A nanobody against a UPF0033 domain-containing protein from Aquificota

The starting design was a 118-residue nanobody (VHH) set against a largely helical face of a UPF0033 domain-containing protein from Aquificota. All structures here were modelled, and every effect on binding is a computed estimate that no experiment has tested. Residues are numbered sequentially along each chain, without an antibody numbering scheme.

Target sequence: MGRVIRLDVRDMEPPQPLVEISRRLGELEEGDRLEVLGSRPFVNLIPRLEELGFKYSIEEVEEGYLLTVER

Starting nanobody: EVQLQESGGGLVQAGGSLRLSCAASGSTSRILLMGWYRQAPGKQREVVAVITSDGYADYVDSVKGRFTISRDNAKNTVYLQMNSLKPEDTAVYYCNVIYYGGGGKEEWGKGTLVTVSS

A model of the two together, with the target as the first chain:
Amino acid sequence: MGRVIRLDVRDMEPPQPLVEISRRLGELEEGDRLEVLGSRPFVNLIPRLEELGFKYSIEEVEEGYLLTVER
Amino acid sequence: EVQLQESGGGLVQAGGSLRLSCAASGSTSRILLMGWYRQAPGKQREVVAVITSDGYADYVDSVKGRFTISRDNAKNTVYLQMNSLKPEDTAVYYCNVIYYGGGGKEEWGKGTLVTVSS
Repeated sequence: MGRVIRLDVRDMEPPQPLVEISRRLGELEEGDRLEVLGSRPFVNLIPRLEELGFKYSIEEVEEGYLLTVER
Repeated sequence: EVQLQESGGGLVQAGGSLRLSCAASGSTSRILLMGWYRQAPGKQREVVAVITSDGYADYVDSVKGRFTISRDNAKNTVYLQMNSLKPEDTAVYYCNVIYYGGGGKEEWGKGTLVTVSS
């Protein structure tokens, strides 16, 4: 059974977006999906996501950038 | 699980420097983020600085230019170099780790007191 966890970090001040994204990443189980809406394209997260084996995508959307992460 | 041990706190005059250390042990291969938080008397605990496993660091604005977080991956130890200390930096400083898998997702150290006298 998979959950979709949604997080909006657009109004958070640094370093709170990274803290909240990391907390949600830690909660992911197999089959879960994390969707993060942010103001920036999340480029600083990519090396960590790849190192840890997460599947991810980043889309530019009207509201900003949407990061999607799965185990 | 991950266990944390802080050290390096103490009493220092304004303008001085301290270096905090936090050693992580246990299941450290799953660490996502390590960081330092602080709690001043009568205030909520606030994030000060964080660092990813690959070395990306970020800070709360009030410490930028004065504090530097770094890590030694071989020792699973994170450091907070605190320069140009102000009385407003007086707080208990807590090491924190966020990791994935297992029962707990987040662990805290017991804290180390930093007192900055004017």

In CDR1, L32 lay against target L25 and L52, and L33 against target L18, V19 and S22. Framework V47 and the CDR2 residues V50 and D58 gathered around target P15. Also in CDR2, T52 and Y56 touched target L18, and Y56 hydrogen-bonded to target N44. In CDR3, I98 rested on target S22 and R23, and Y100 reached target G26, L52 and R71. The target's R23 also made a hydrogen bond with framework Y37 and a salt bridge with CDR3 E106, while framework D61 sat near the like charge of target E13.

Each variant was built on the best design so far, called the parent, and compared with it. Mutations always refer to the nanobody.

With L32V/D58K, computed binding went down. The valine kept the leucine's contacts with target L25 and L52, added target S22, and formed a backbone hydrogen bond to target R48. The lysine touched target P14 as well as P15, but binder V50 lost its contact with that P15. The contacts offered no clear explanation, and neither mutation could be blamed alone.

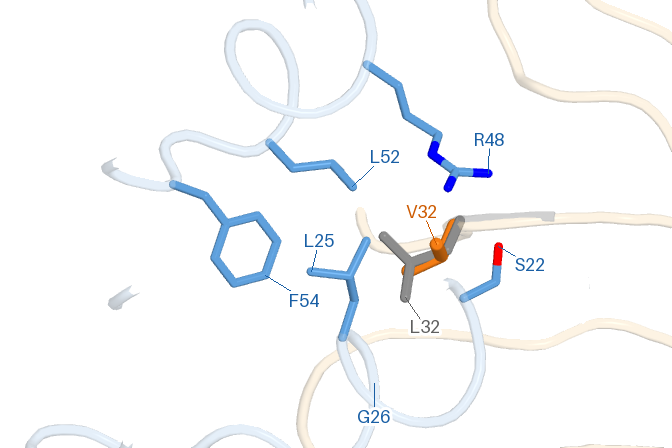
L32V near target S22, L25, R48 and L52, with the old side chain in gray, the new one in orange and target residues in blue. Here and below, any dashes link polar atoms that lie close in one sampled model; some don't hold up in repeat predictions, and the text doesn't count them.

L33P was predicted to be harmful. The leucine had spanned target L18, V19 and S22, whereas proline reached only S22. Its compact ring probably left the two nonpolar residues poorly covered, and it may also have constrained the CDR1 backbone.

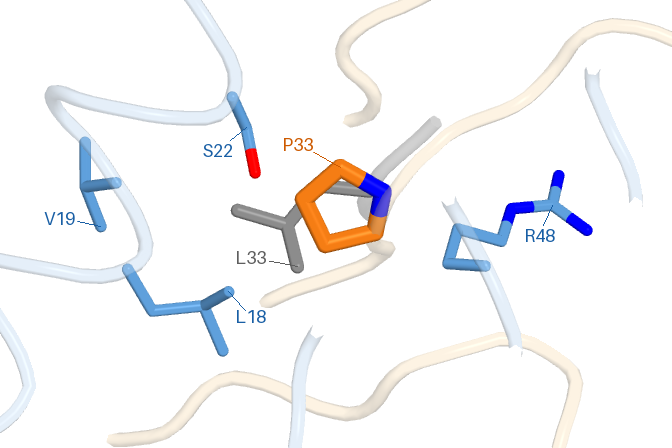
L33P with target L18, V19 and S22.

T52A/Y99F left computed binding about the same, so the parent was kept. Alanine gave up the threonine's contact with target L18, and CDR3 position 99 only grazed target G26 with either ring. Neither the threonine contact nor the tyrosine hydroxyl seemed essential.

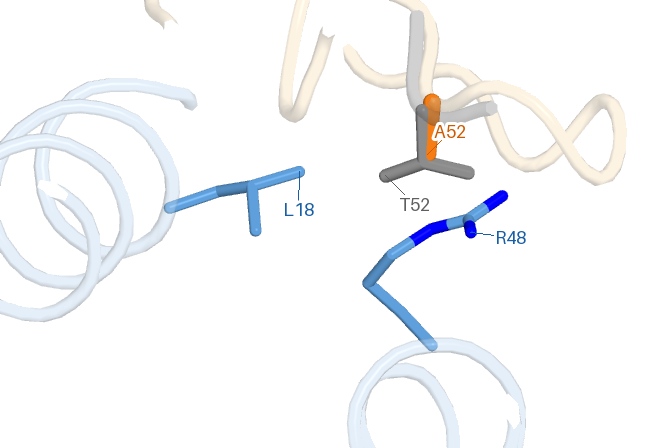
T52A with target L18 and R48.

L32F/S53D likewise made little difference to the score and was not retained. Phenylalanine kept target L52 and exchanged target L25 for S22 and R48. In CDR2, the serine had hardly reached target R48 and E51, while the aspartate formed a salt bridge with R48. Either the new contacts were worth little, or one mutation offset the other.

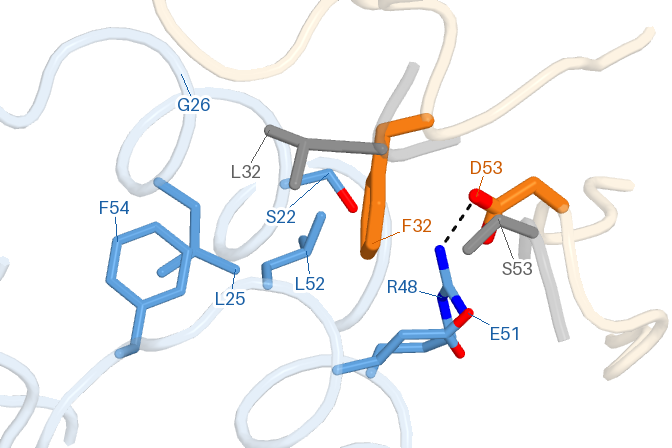
L32F/S53D with target S22, L25, R48, E51 and L52.

S53P/K105N improved the modelled interface and became the parent. Proline settled against target R48, which the serine had only brushed, while CDR3 position 105 remained at the margin of target G26. A proline can stiffen a loop and offer a nonpolar surface to an arginine's long side chain. That made it a plausible source of the gain, although removing the lysine's charge could also have contributed.

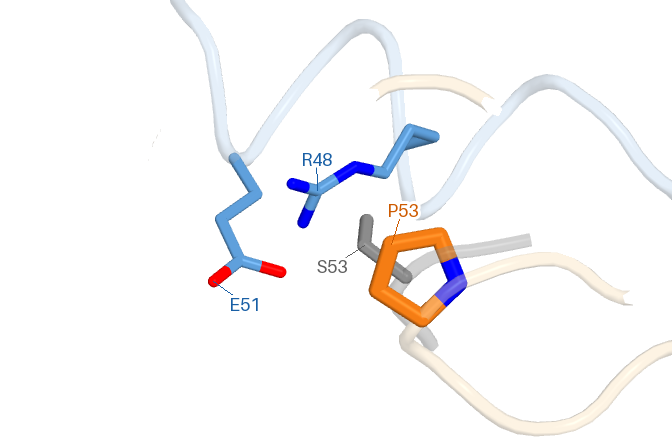
S53P with target R48 and E51.

Y100E was predicted to be harmless but brought no advantage, and the tyrosine stayed. In this parent it lay against target G26 and R71. Glutamate instead touched target F54 and formed a salt bridge with R71, so charge pairing apparently could stand in for the ring's packing.

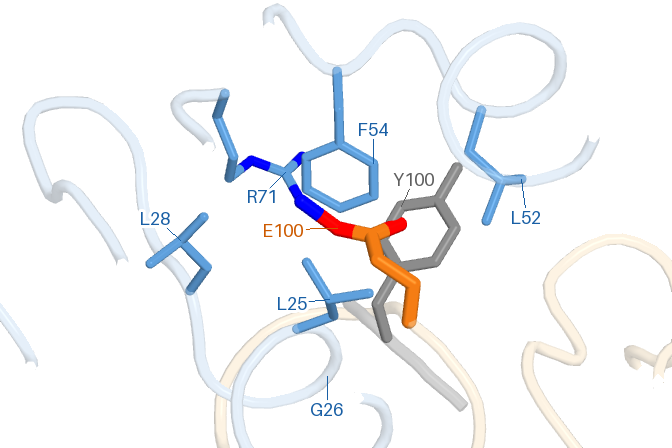
Y100E with target G26, F54 and R71.

With L32I, computed binding went up, and the mutation was carried forward. Isoleucine retained target L25 and L52 and added target S22. Elsewhere, binder D54 gained a salt bridge with target R48. Valine had touched the same three residues, and phenylalanine had also reached S22, in paired variants that brought no gain, so that contact alone was an unlikely explanation. Isoleucine's combination of leucine's bulk with a branch near the backbone may have fitted this nonpolar patch more closely.

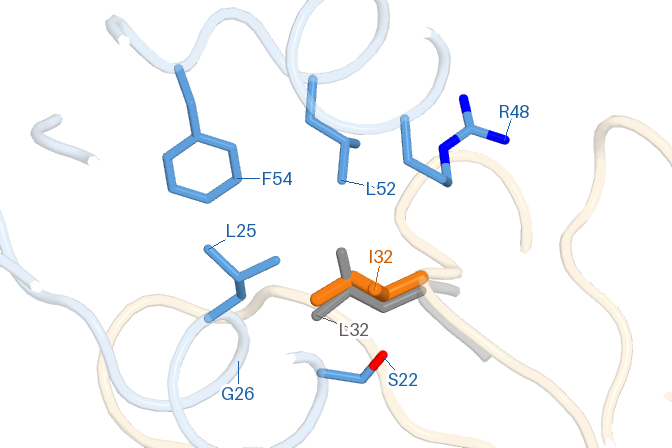
L32I with target S22, L25 and L52.

Y99D/Y100S scored about level with the new parent and was set aside. Position 99 still made almost no contact. Y100 had by now been lying against target G26, F54 and R71, with hydrogen bonds to R71 and the backbone of target L28. Serine kept the F54 contact and bonded to R71 through its own backbone, while binder G102 gained a backbone hydrogen bond with target G26. The loop seemed able to compensate for losing the ring.

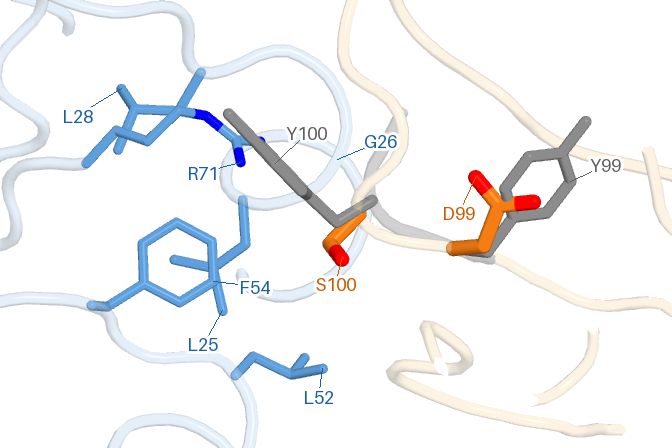
Y99D/Y100S with target G26, L28, F54 and R71.

D54L/G104D was predicted to destabilize the complex. In CDR2, leucine preserved the aspartate's contact with target P47 but could not replace its salt bridge with target R48. CDR3 position 104 had no persistent contact before or after. The lost charge pair was the likelier cause, though an indirect effect of replacing a flexible glycine could not be excluded.

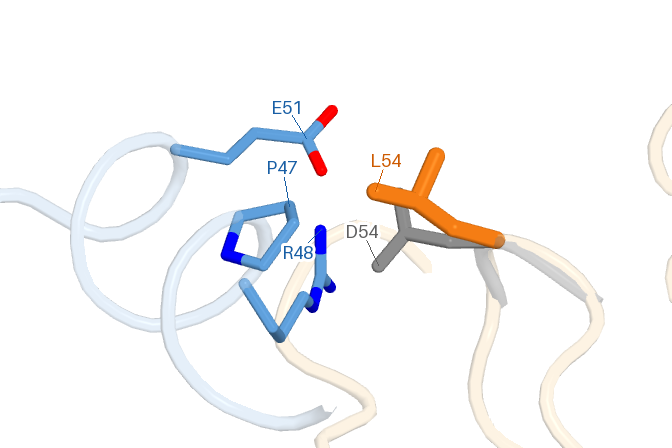
D54L with target P47, R48 and E51.

D58S had no appreciable effect on computed binding and was not adopted. Serine touched target P15 just as aspartate had, which suggested that this contact did not depend on a negative charge.

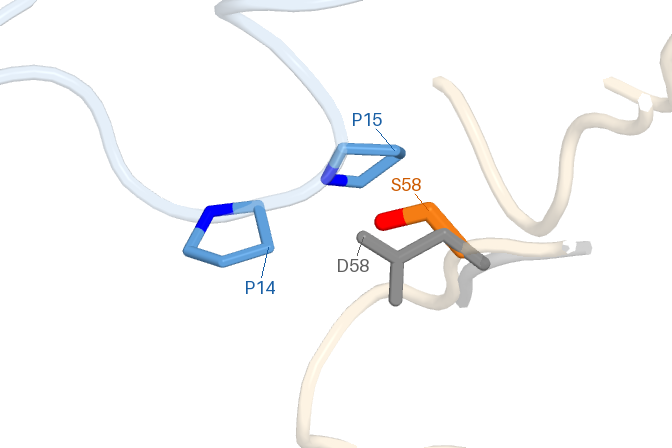
D58S with target P14 and P15.

The modelled interface deteriorated sharply with V50F. Valine had sat against target P15, whereas phenylalanine left it and met target V19. Both side chains are hydrophobic, so the likely problem was size, with the ring unable to fit where the valine had nestled.

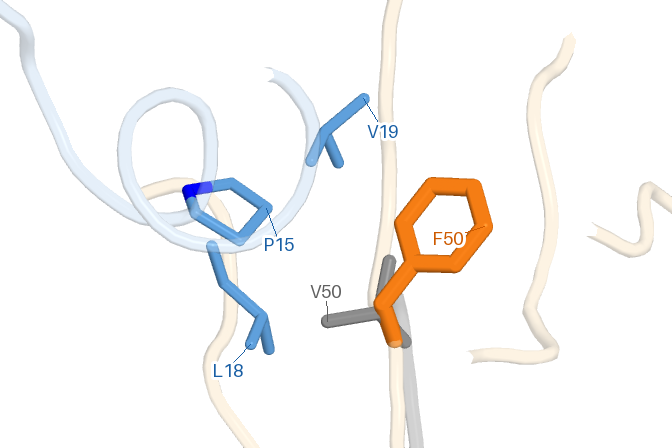
V50F with target P15, L18 and V19.

L33K/E106P was far inferior by the score, and the complex could no longer be modelled in a reliable arrangement. In the parent, L33 covered target L18, V19 and S22, and E106 paired with target R23. The mutations put a charge where a nonpolar contact had been and replaced the acid with a proline. Either could have been disruptive, but the new contacts could not be established.

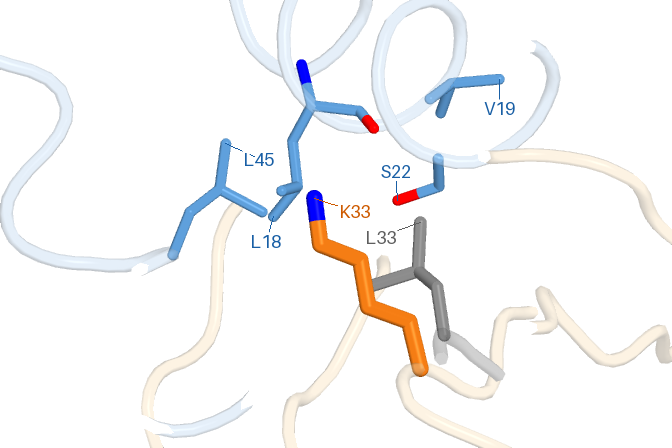
L33K laid onto the parent's pose, with target L18, V19 and S22.

Computed binding fell with D54V/I98F. Valine kept target P47 but lost the salt bridge to target R48. Phenylalanine added target V19 to the isoleucine's contacts with target S22 and R23, while the hydrogen bonds from binder Y37 to target R23 and from binder Y100 to target R71 disappeared. The extra packing apparently did not offset the polar losses, though the two mutations were not separated.

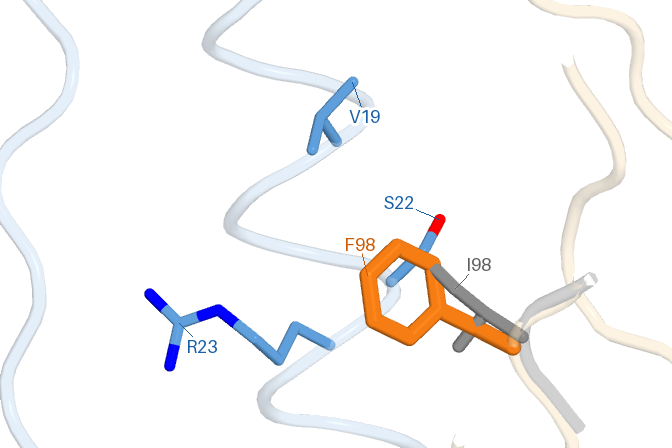
I98F with target V19, S22 and R23.

D54Y/I98V was also predicted to be harmful. Tyrosine lay against target P47 and R48 and hydrogen-bonded to target E51, but offered no charge for the arginine. Valine kept the isoleucine's contacts with target S22 and R23. Three different uncharged replacements for binder D54 had now accompanied a decline, which pointed to the salt bridge, although each had come with a second mutation.

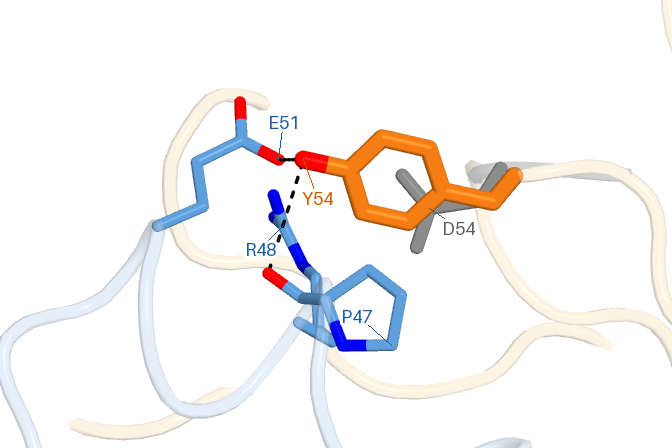
D54Y with target P47, R48 and E51.

P53D/Y56T was predicted to destabilize the complex severely. The new aspartate formed a salt bridge with target R48 but sat near the like charge of target E51, and binder D54 lost its contacts with target P47 and R48. Threonine still touched target N44 but lacked the tyrosine's hydrogen bond to it and its reach to target L18. Aspartate at 53 had been tolerated in L32F/S53D, so the damage more plausibly came from giving up the tyrosine, the proline or the D54 pairing.

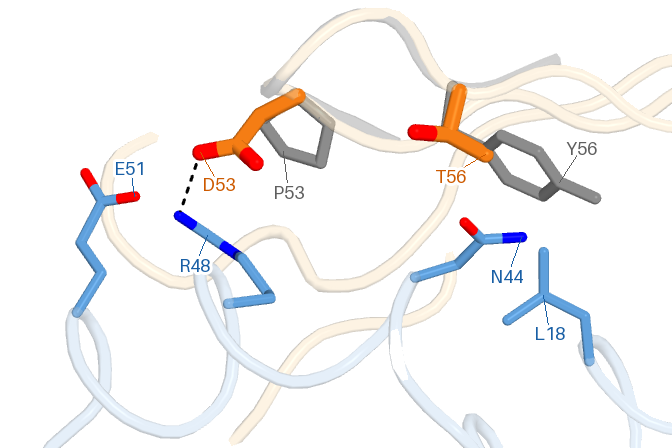
P53D/Y56T with target L18, N44, R48 and E51.

Y59W/I98R left the score essentially unchanged and was not kept. CDR2 position 59 only skimmed target P14 and P15 with either ring. Arginine retained the isoleucine's contacts with target S22 and R23 but brought a like charge close to R23, which lost its bonds to binder Y37 and E106. New contacts from binder V50 and T52 to target L18, and from binder D54 to the backbone of target R48, may have compensated.

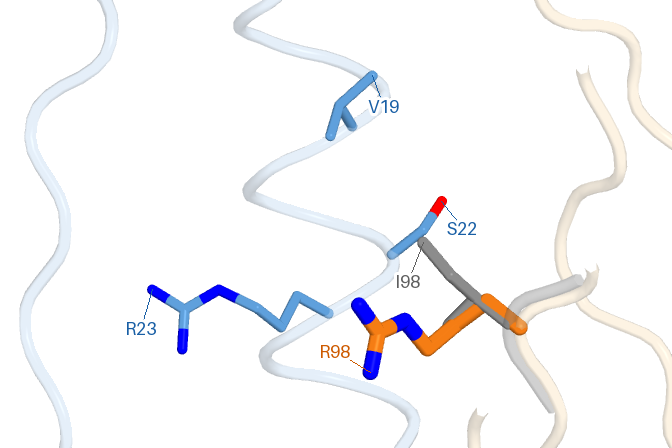
I98R with target V19, S22 and R23.

The best design overall was therefore the starting nanobody with L32I/S53P/K105N. It was superior to the start by the score, and its interface was modelled with confidence.

Final nanobody: EVQLQESGGGLVQAGGSLRLSCAASGSTSRIILMGWYRQAPGKQREVVAVITPDGYADYVDSVKGRFTISRDNAKNTVYLQMNSLKPEDTAVYYCNVIYYGGGGNEEWGKGTLVTVSS

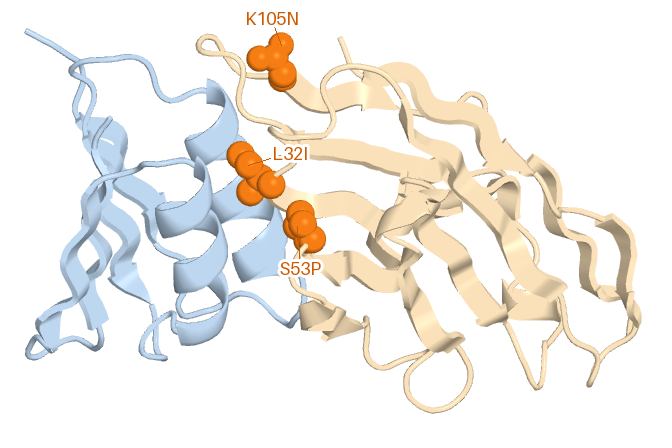
The final complex, with the target in pale blue, the nanobody in pale orange and the side chains that differ from the start as orange spheres.

For this target, the predictions favored closely fitted aliphatic side chains at the core of the interface: binder I32 against target S22, L25 and L52, binder L33 across target L18, V19 and S22, and the small binder V50 against target P15. In CDR2 they favored P53 resting on target R48, D54 pairing with that arginine, and Y56 spanning target L18 and N44, although the evidence for all three came from paired mutations.

Binder positions 52, 58, 59 and 99 accepted some change, and position 100 could meet target R71 with an aromatic, acidic or small polar residue. Binder Y37, I98 and E106 surrounded target R23, but the polar bonds there were dispensable in one variant. The predictions argued most strongly against a bulky ring at binder position 50, and also against proline or, less certainly, lysine at 33, and against trading the negative charge at 54 for more packing.